# A helical minibinder on translation initiation factor IF-3

The binder covers a surface of IF-3 from Planctomycetota where a helix, bearing both charged and hydrophobic side chains, lies beside an exposed strand edge. The binder itself has 68 residues and forms two helices.

Target sequence: MSKQGLRINGRIRANMVRLIDESNNQVGIVNTYDALAKAREVDLDLVEVSPTSDPPVCRIMDYGKWLYQQKRKIRESHKKHQHHSAVLKEIRLRPETDKHDLDIKLNHAREFLQKGHKVQFTIIFRGRQMLHKDFGYRMMEQIVESLQDSAKVEQSGKMAGKRMALVVVPK

Starting binder: MTLPELADLARILRRLMRLNRQQLARYIAGGDSPENLRMRYSIREAMGELQEILGKVEAEMARIRAAQ

Predicted complex (target, then binder):
């Protein structure tokens, strides 16, 4: 089993599995085909969480969510001593960043994009500024408009605590 | 906020939502790799946040219009 991922859905080789459903109920031992059907009924993944068990244990869950949370856990535990991926450049902003300062940072973003890097704009709110998320969204539109000829949006509007993120990539 | 300001914010939020939907569709078409599944979840989270704010903006616009 690779350290980078569990077997899911059609990659599960066992004929019988011990199934735990999306509500954490133990369904018992079922054939893999029926387990897959149950996962599809709720639009989730069948994930082989314990391949060494006999039969293997599978869980119905959102595997993408699990991977996202595991990736966050690793970064949080090492954030004092490690950096984000070298291909992702972060540009930090505040909701009150004026046009001149924003234009300077947009030029930096264009340079990163020309070199093939992804750029994350992180708008950082402080205290009372959380009440004015509208300024963050308006700034995101300004960024999108300014970069529309050289970049496409990979993700916009994600909040993490007091931070609002926009990720753009080269066209 | 005034109605024009709220309407403009709603337009911005709908644009950001549309951009996220386009990327989500791309990752859905790309299959079930761990990276694609992680990205689909991340994009859906952002869309949920945008939808929540958009709903509040639209409700406030409706309240102001009803008061006029």
């Amino acid at each position: 089993m690779s350290k980078q991922g569990l077997r899911i859905n059609g990659r599960i080789r066992a004929n019988m599995v011990r199934l735990i459903d999306e509500s954490n109920n133990q369904v018992g031992i079922v054939n893999t085909y029926d387990a897959l059907a149950k996962a599809r009924e709720v639009d989730l993944d069948l994930v082989e969480v314990s391949p060494t068990s006999d039969p293997p244990v599978c869980r119905i869950m959102d595997y993408g969510k699990w991977l996202y949370q595991q990736k966050r856990k690793i970064r949080e535990s090492h954030k004092k001593h490690q950096h984000h991926s070298a291909v992702l450049k972060e540009i930090r902003l505040r909701p009150e960043t004026d046009k001149h300062d924003l234009d300077i940072k947009l030029n930096h973003a264009r340079e990163f994009l020309q070199k093939g890097h992804k750029v994350q704009f992180t708008i950082i709110f402080r205290g009372r500024q959380m009440l004015h998320k509208d300024f963050g969204y308006r700034m995101m539109e300004q960024i999108v408009e300014s970069l529309q000829d050289s970049a496409k949006v990979e993700q916009s509007g994600k909040m993490a605590g007091k931070r609002m993120a926009l990720v753009v990539v080269p066209k | 906020m005034t109605l024009p300001e709220l309407a403009d914010l709603a337009r911005i939020l709908r644009r950001l939502m549309r951009l996220n939907r386009q990327q989500l569709a791309r990752y859905i078409a790309g299959g079930d790799s761990p990276e694609n599944l992680r990205m689909r979840y991340s994009i859906r989270e952002a869309m949920g946040e945008l939808q929540e704010i958009l709903g509040k903006v639209e409700a406030e616009m409706a309240r102001i219009r009803a008061a006029q």

Nothing here was assayed: all structures and effects on binding are computed predictions. Each variant is made from the current lead, initially the starting binder, and its mutations carry forward only if it becomes the new lead.

## Along the target helix and the neighbouring strand

Problem 1. Do E5I and I53L undermine what the current lead does well?

Solution. Yes, predicted binding is far worse. In the lead, binder Glu5 makes a backbone hydrogen bond with target Arg138, and binder Ile53 rests against target Tyr137. The variant cannot be placed reliably, and neither mutation can be blamed alone.

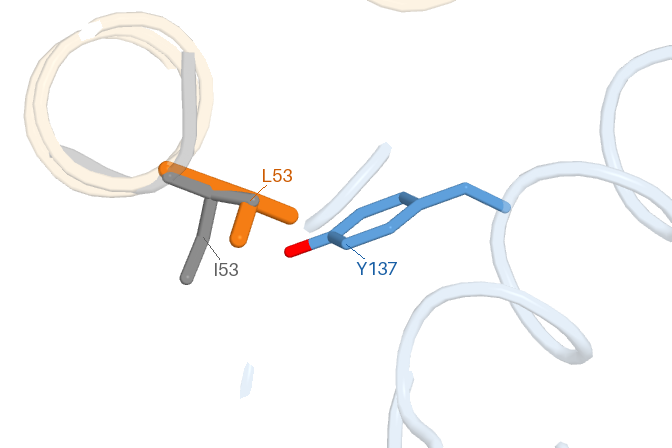
I53L beside target Tyr137, overlaid on the earlier pose, with the old side chain gray, the new one orange and target residues blue. Dashes in these pictures mark polar contacts in a single prediction; the description keeps to bonds found in a majority of the models.

Problem 2. Is the variant with L13F and A46S a stronger or weaker binder?

Solution. Much weaker, by prediction. Binder Leu13 meets target Tyr137, while binder Ala46 lies against target Gln155 and Lys158. A bulkier ring or an added hydroxyl might disrupt this packing, but no dependable pose emerges to show it.

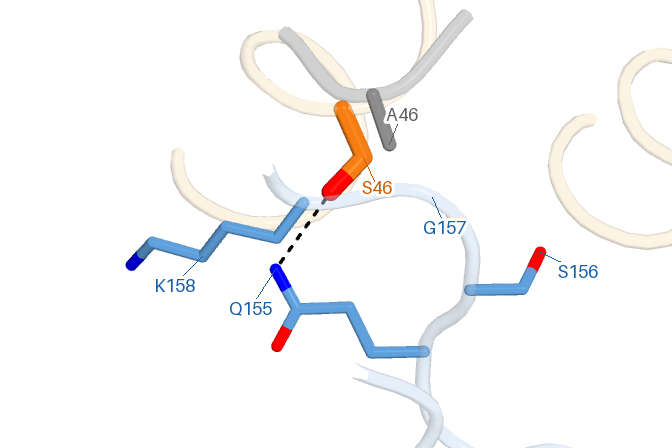
A46S beside the target stretch from Gln155 to Lys158.

Problem 3. Is binding impaired by E49D?

Solution. Not at all; predicted binding is enhanced, and this variant becomes the lead. Binder Asp49, like the glutamate, touches target Met159 and hydrogen-bonds to its backbone. Binder Asn20 and Leu50 gain packing against target Ser156 and Gly157, respectively, although contacts with target Asp134 and Lys71 are lost elsewhere. The shorter side chain may let the binder settle closer to the strand.

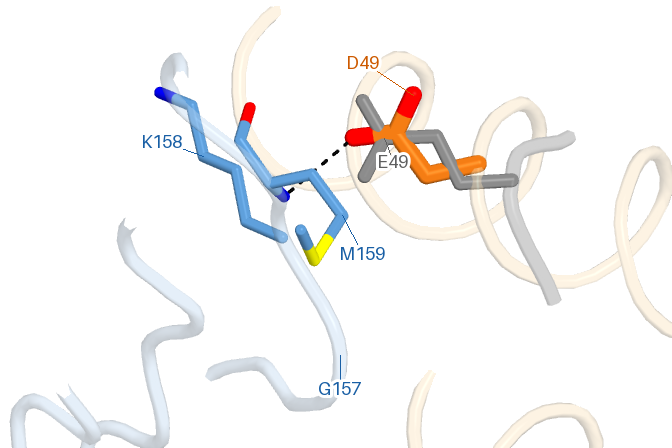
E49D with target Gly157, Lys158 and Met159.

Problem 4. Do L9K and S42N improve complementarity?

Solution. No, modelled binding worsens sharply, leaving no trustworthy pose. Binder Leu9 sits against target Asp134 and Tyr137, and binder Ser42 hydrogen-bonds to target Gln155 and Lys158. Putting a charge into hydrophobic packing is plausibly costly, though the asparagine could also contribute.

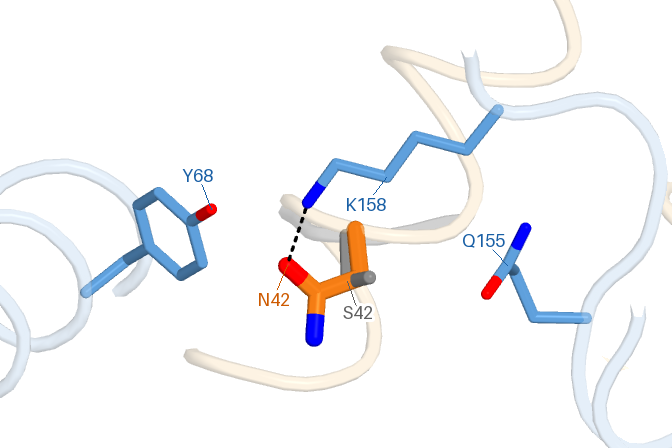
S42N with target Tyr68, Gln155 and Lys158.

Problem 5. Does I12H do anything to binding at all?

Solution. Yes, it greatly weakens predicted binding. Binder Ile12 nestles among Tyr137, Arg138 and Glu141 of the target helix. The variant's placement is uncertain, but a flat, polar histidine probably fits poorly against the tyrosine ring and the carbon stems of its charged neighbours.

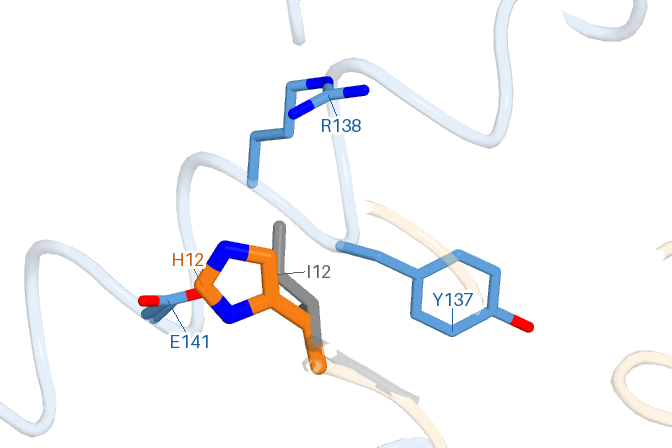
I12H overlaid on the earlier pose, with target Tyr137, Arg138 and Glu141.

## The strand edge and the binder's outer surface

Problem 6. Does Q23S undermine the current lead's strengths?

Solution. No, it builds on them with a large predicted gain and becomes the lead. Binder Gln23 lies against target Val153 and Glu154; serine keeps the Glu154 contact and adds a hydrogen bond to that residue's backbone. Binder Arg26 now reaches target Lys152 and the backbone of Val153, and binder Leu16 gains packing against target Tyr137. A small polar residue seems to allow a closer approach to the strand's free backbone groups.

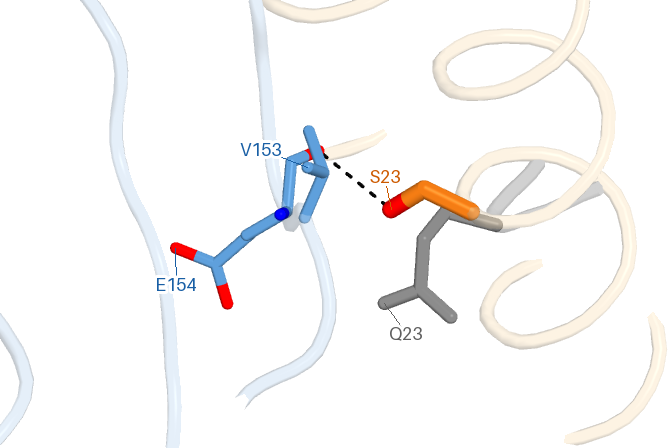
Q23S with target Val153 and Glu154.

Problem 7. Is the A7E variant stronger or weaker than the current lead?

Solution. Neither; it is predicted to be about on par, so the lead stays. Binder position 7 makes no lasting target contact as alanine or glutamate, which probably explains the tolerance.

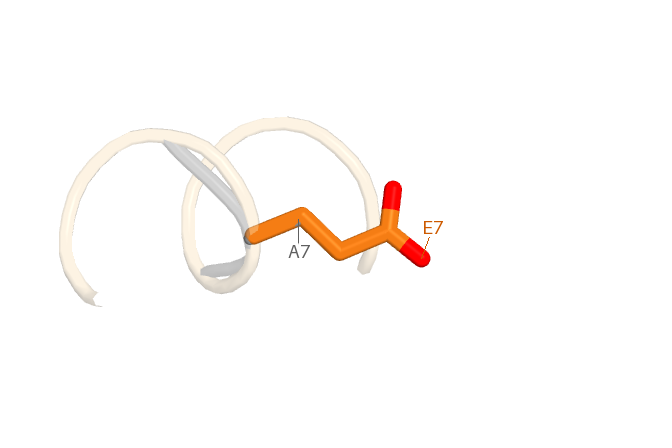
A7E, with the old binder overlaid on the new pose and no target residue close enough to draw.

Problem 8. Is binding impaired by S23Q with D49S?

Solution. Yes, severely, according to the prediction. Binder Gln23 gives up the hydrogen bond to the target's Glu154 backbone, and binder Arg26 and Asn20 lose strand contacts. Binder Ser49 keeps the bond to the target's Met159 backbone and touches Lys158 and Met159. Since Q23S alone helps so much, its reversal is the likelier cause.

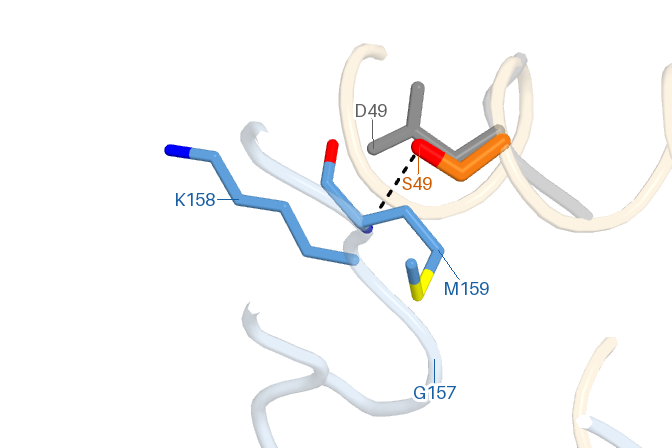
D49S with target Gly157, Lys158 and Met159, the old binder overlaid on the new pose.

Problem 9. Does L37N improve complementarity?

Solution. No, computed binding is essentially unchanged, and the lead stands. In this lead, binder Leu37 has no persistent target contact, and asparagine adds none. Binder Arg38 loses touch with target Lys71 at no evident cost.

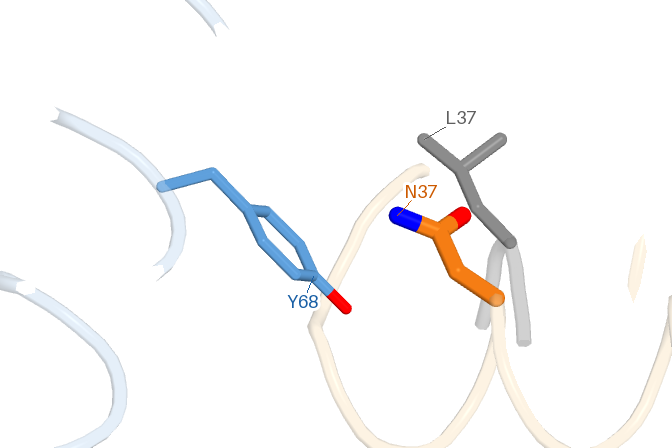
L37N near target Tyr68.

Problem 10. Do M39I and Y41K do anything to binding?

Solution. Yes, they strengthen predicted binding, and both enter the lead. Binder residue 39 leans on target Glu154 before and after, while binder residue 41 has no steady partner in either form.

The pose shifts, however. Binder Ser23 gains a hydrogen bond to the target's Val153 backbone, binder Ile28 meets target Val57, and binder Arg40 bonds to target Ser50. Meanwhile, binder Ser42 loses its bonds to target Gln155 and Lys158. The gain may come from this reseating, which cannot be credited to either mutation alone.

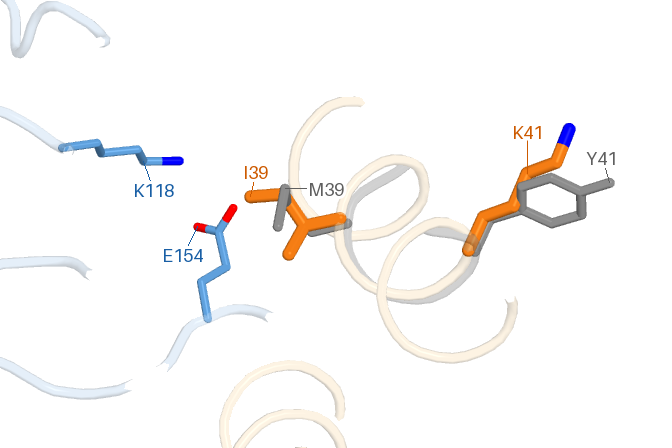
M39I and Y41K with target Lys118 and Glu154, the old binder overlaid on the new pose.

## The rim and the centre of the interface

Problem 11. Does R21T undermine what the current lead does well?

Solution. Yes, predicted binding falls steeply, and no reliable pose remains. Binder Arg21 only grazes target Gln26, so the contacts do not explain this loss.

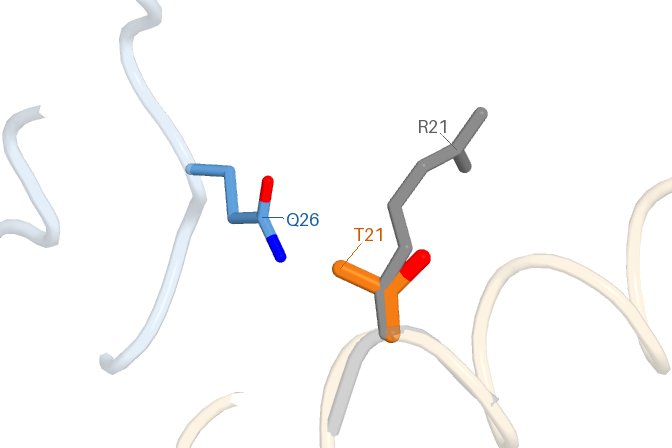
R21T overlaid on the earlier pose, near target Gln26.

Problem 12. Is the variant with R15K and A29V stronger or weaker?

Solution. Far weaker in the model, with its placement unresolved. Binder Arg15 forms salt bridges with target Glu141 and Glu145, whereas binder Ala29 just brushes target Val49. Lysine may span the acids less well than arginine's broad guanidinium group, but crowding by valine is also possible.

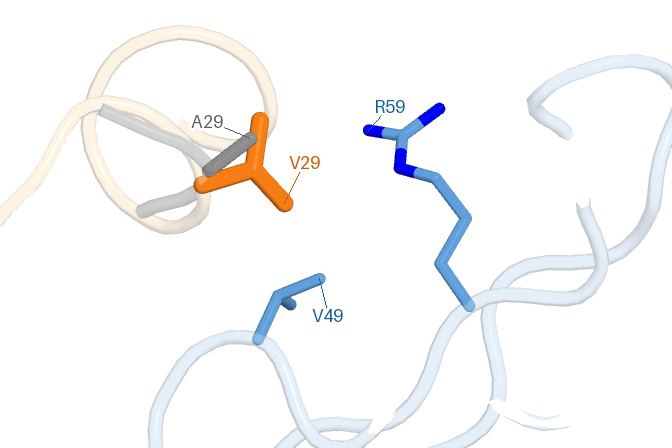
A29V overlaid on the earlier pose, with target Val49 and Arg59.

Problem 13. Is binding impaired by D49S alone?

Solution. No, predicted binding is preserved, though the lead keeps Asp49. Both side chains touch target Met159 and hydrogen-bond to its backbone, suggesting that a short polar group matters more than charge. This also supports blaming S23Q in Problem 8, although the lead has changed since.

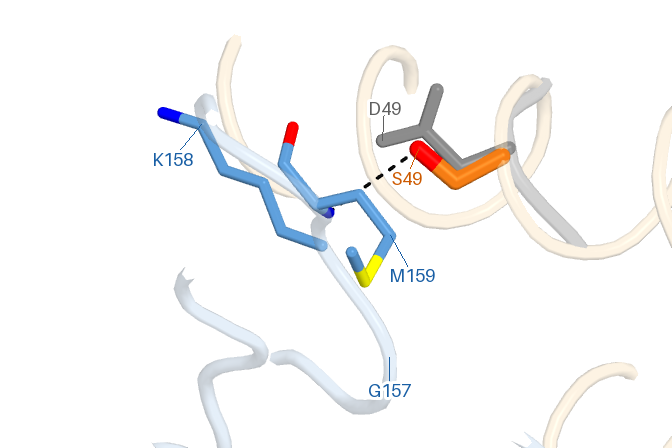
D49S with target Gly157, Lys158 and Met159.

Problem 14. Do I12G and E35D improve complementarity?

Solution. No, computed binding is much worse. Binder Gly12 loses the isoleucine's packing and scarcely reaches target Glu141, while binder Asp35 lacks the glutamate's salt bridge to target Lys118. Binder Leu9, Arg11 and Ile28 also lose contacts. Glycine probably leaves a gap and loosens the helix, but either mutation could contribute.

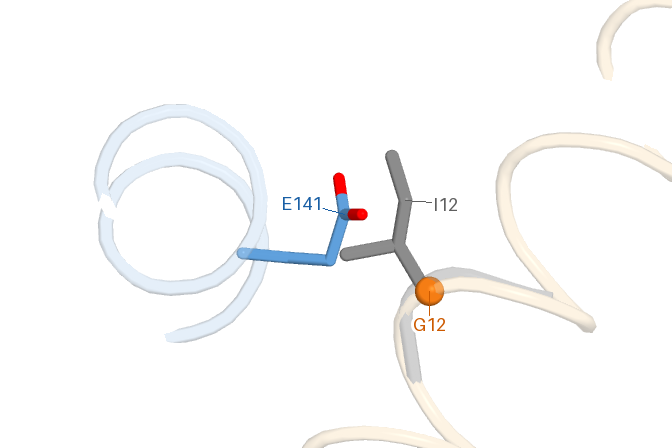
I12G with target Glu141, the old binder overlaid on the new pose.

Problem 15. Does I28L do anything to binding at all?

Solution. Not really; it is predicted to be neutral and is not kept. Binder Ile28 packs against target Ser50 and Val57, whereas leucine only skims target Val49 and Ser50. Close packing here appears dispensable.

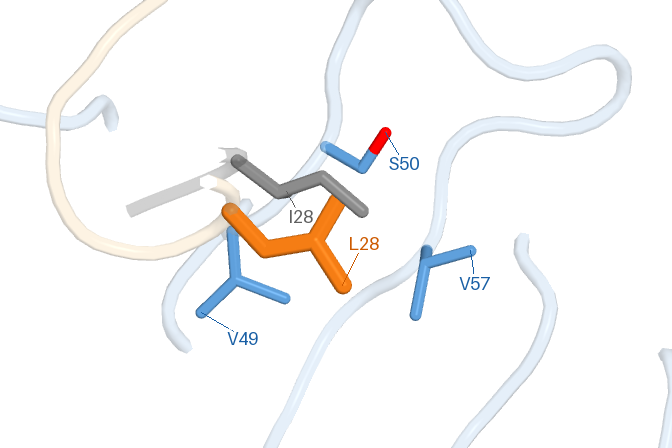
I28L with target Val49, Ser50 and Val57.

Problem 16. Do D8Q and I43Y undermine the current lead?

Solution. Yes, the predicted loss is large, and no credible pose is found. Binder Asp8 forms a salt bridge with target Arg138, which neutral glutamine cannot reproduce. Binder Ile43 lightly touches target Glu154 and Gln155, where tyrosine might be too bulky. The two effects cannot be separated.

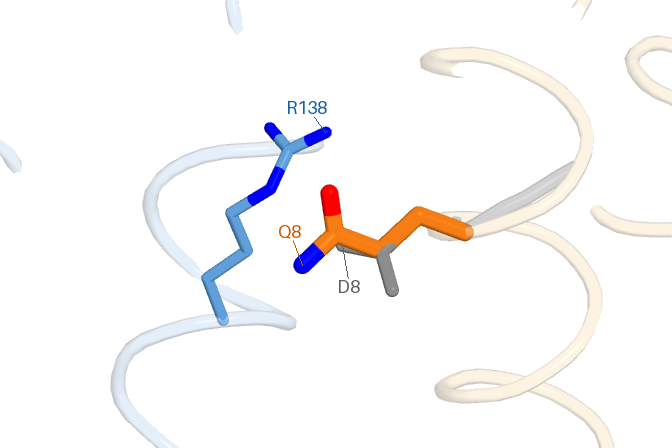
D8Q overlaid on the earlier pose, with target Arg138.

## The whole interface

The best design carries Q23S, M39I, Y41K and E49D. It is predicted to bind far better than the start, with a confidently modelled interface.

Final binder: MTLPELADLARILRRLMRLNRQSLARYIAGGDSPENLRIRKSIREAMGDLQEILGKVEAEMARIRAAQ

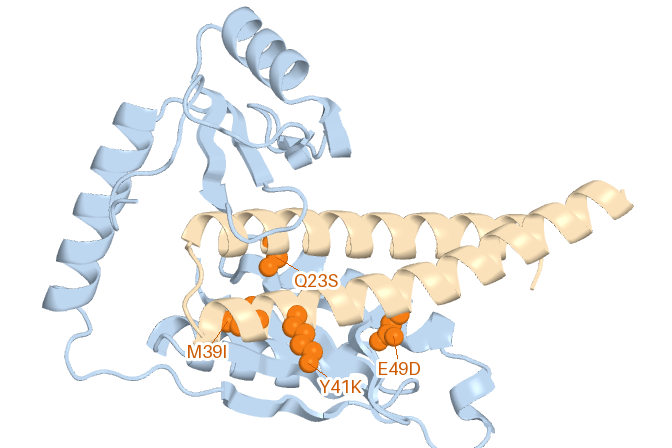
The final complex, with the target pale blue, the binder pale orange and side chains that differ from the start as orange spheres.

On the target helix, the predictions favor hydrophobic cover for Tyr137, supplied by binder Leu9, Ile12, Leu13, Leu16, Leu50 and Ile53. Of these, only Ile12 is tested alone. Complementary charges border the patch: binder Asp8 faces target Arg138, binder Arg11 and Arg15 face target Glu141, and Arg15 also reaches target Glu145.

Along the target strand from Val153 to Met159, they favor short polar side chains that hydrogen-bond to the backbone: serine at binder position 23 and aspartate or serine at 49, supported by binder Asn20 and Arg26. Binder Ile39 and Lys41 are favored as a pair, while positions 7, 28 and 37 tolerate the substitutions tried.

The predictions argue against the longer glutamine at binder position 23 or glutamate at 49, against histidine in place of Ile12, and against threonine in place of Arg21, despite that arginine's slight contact with the target.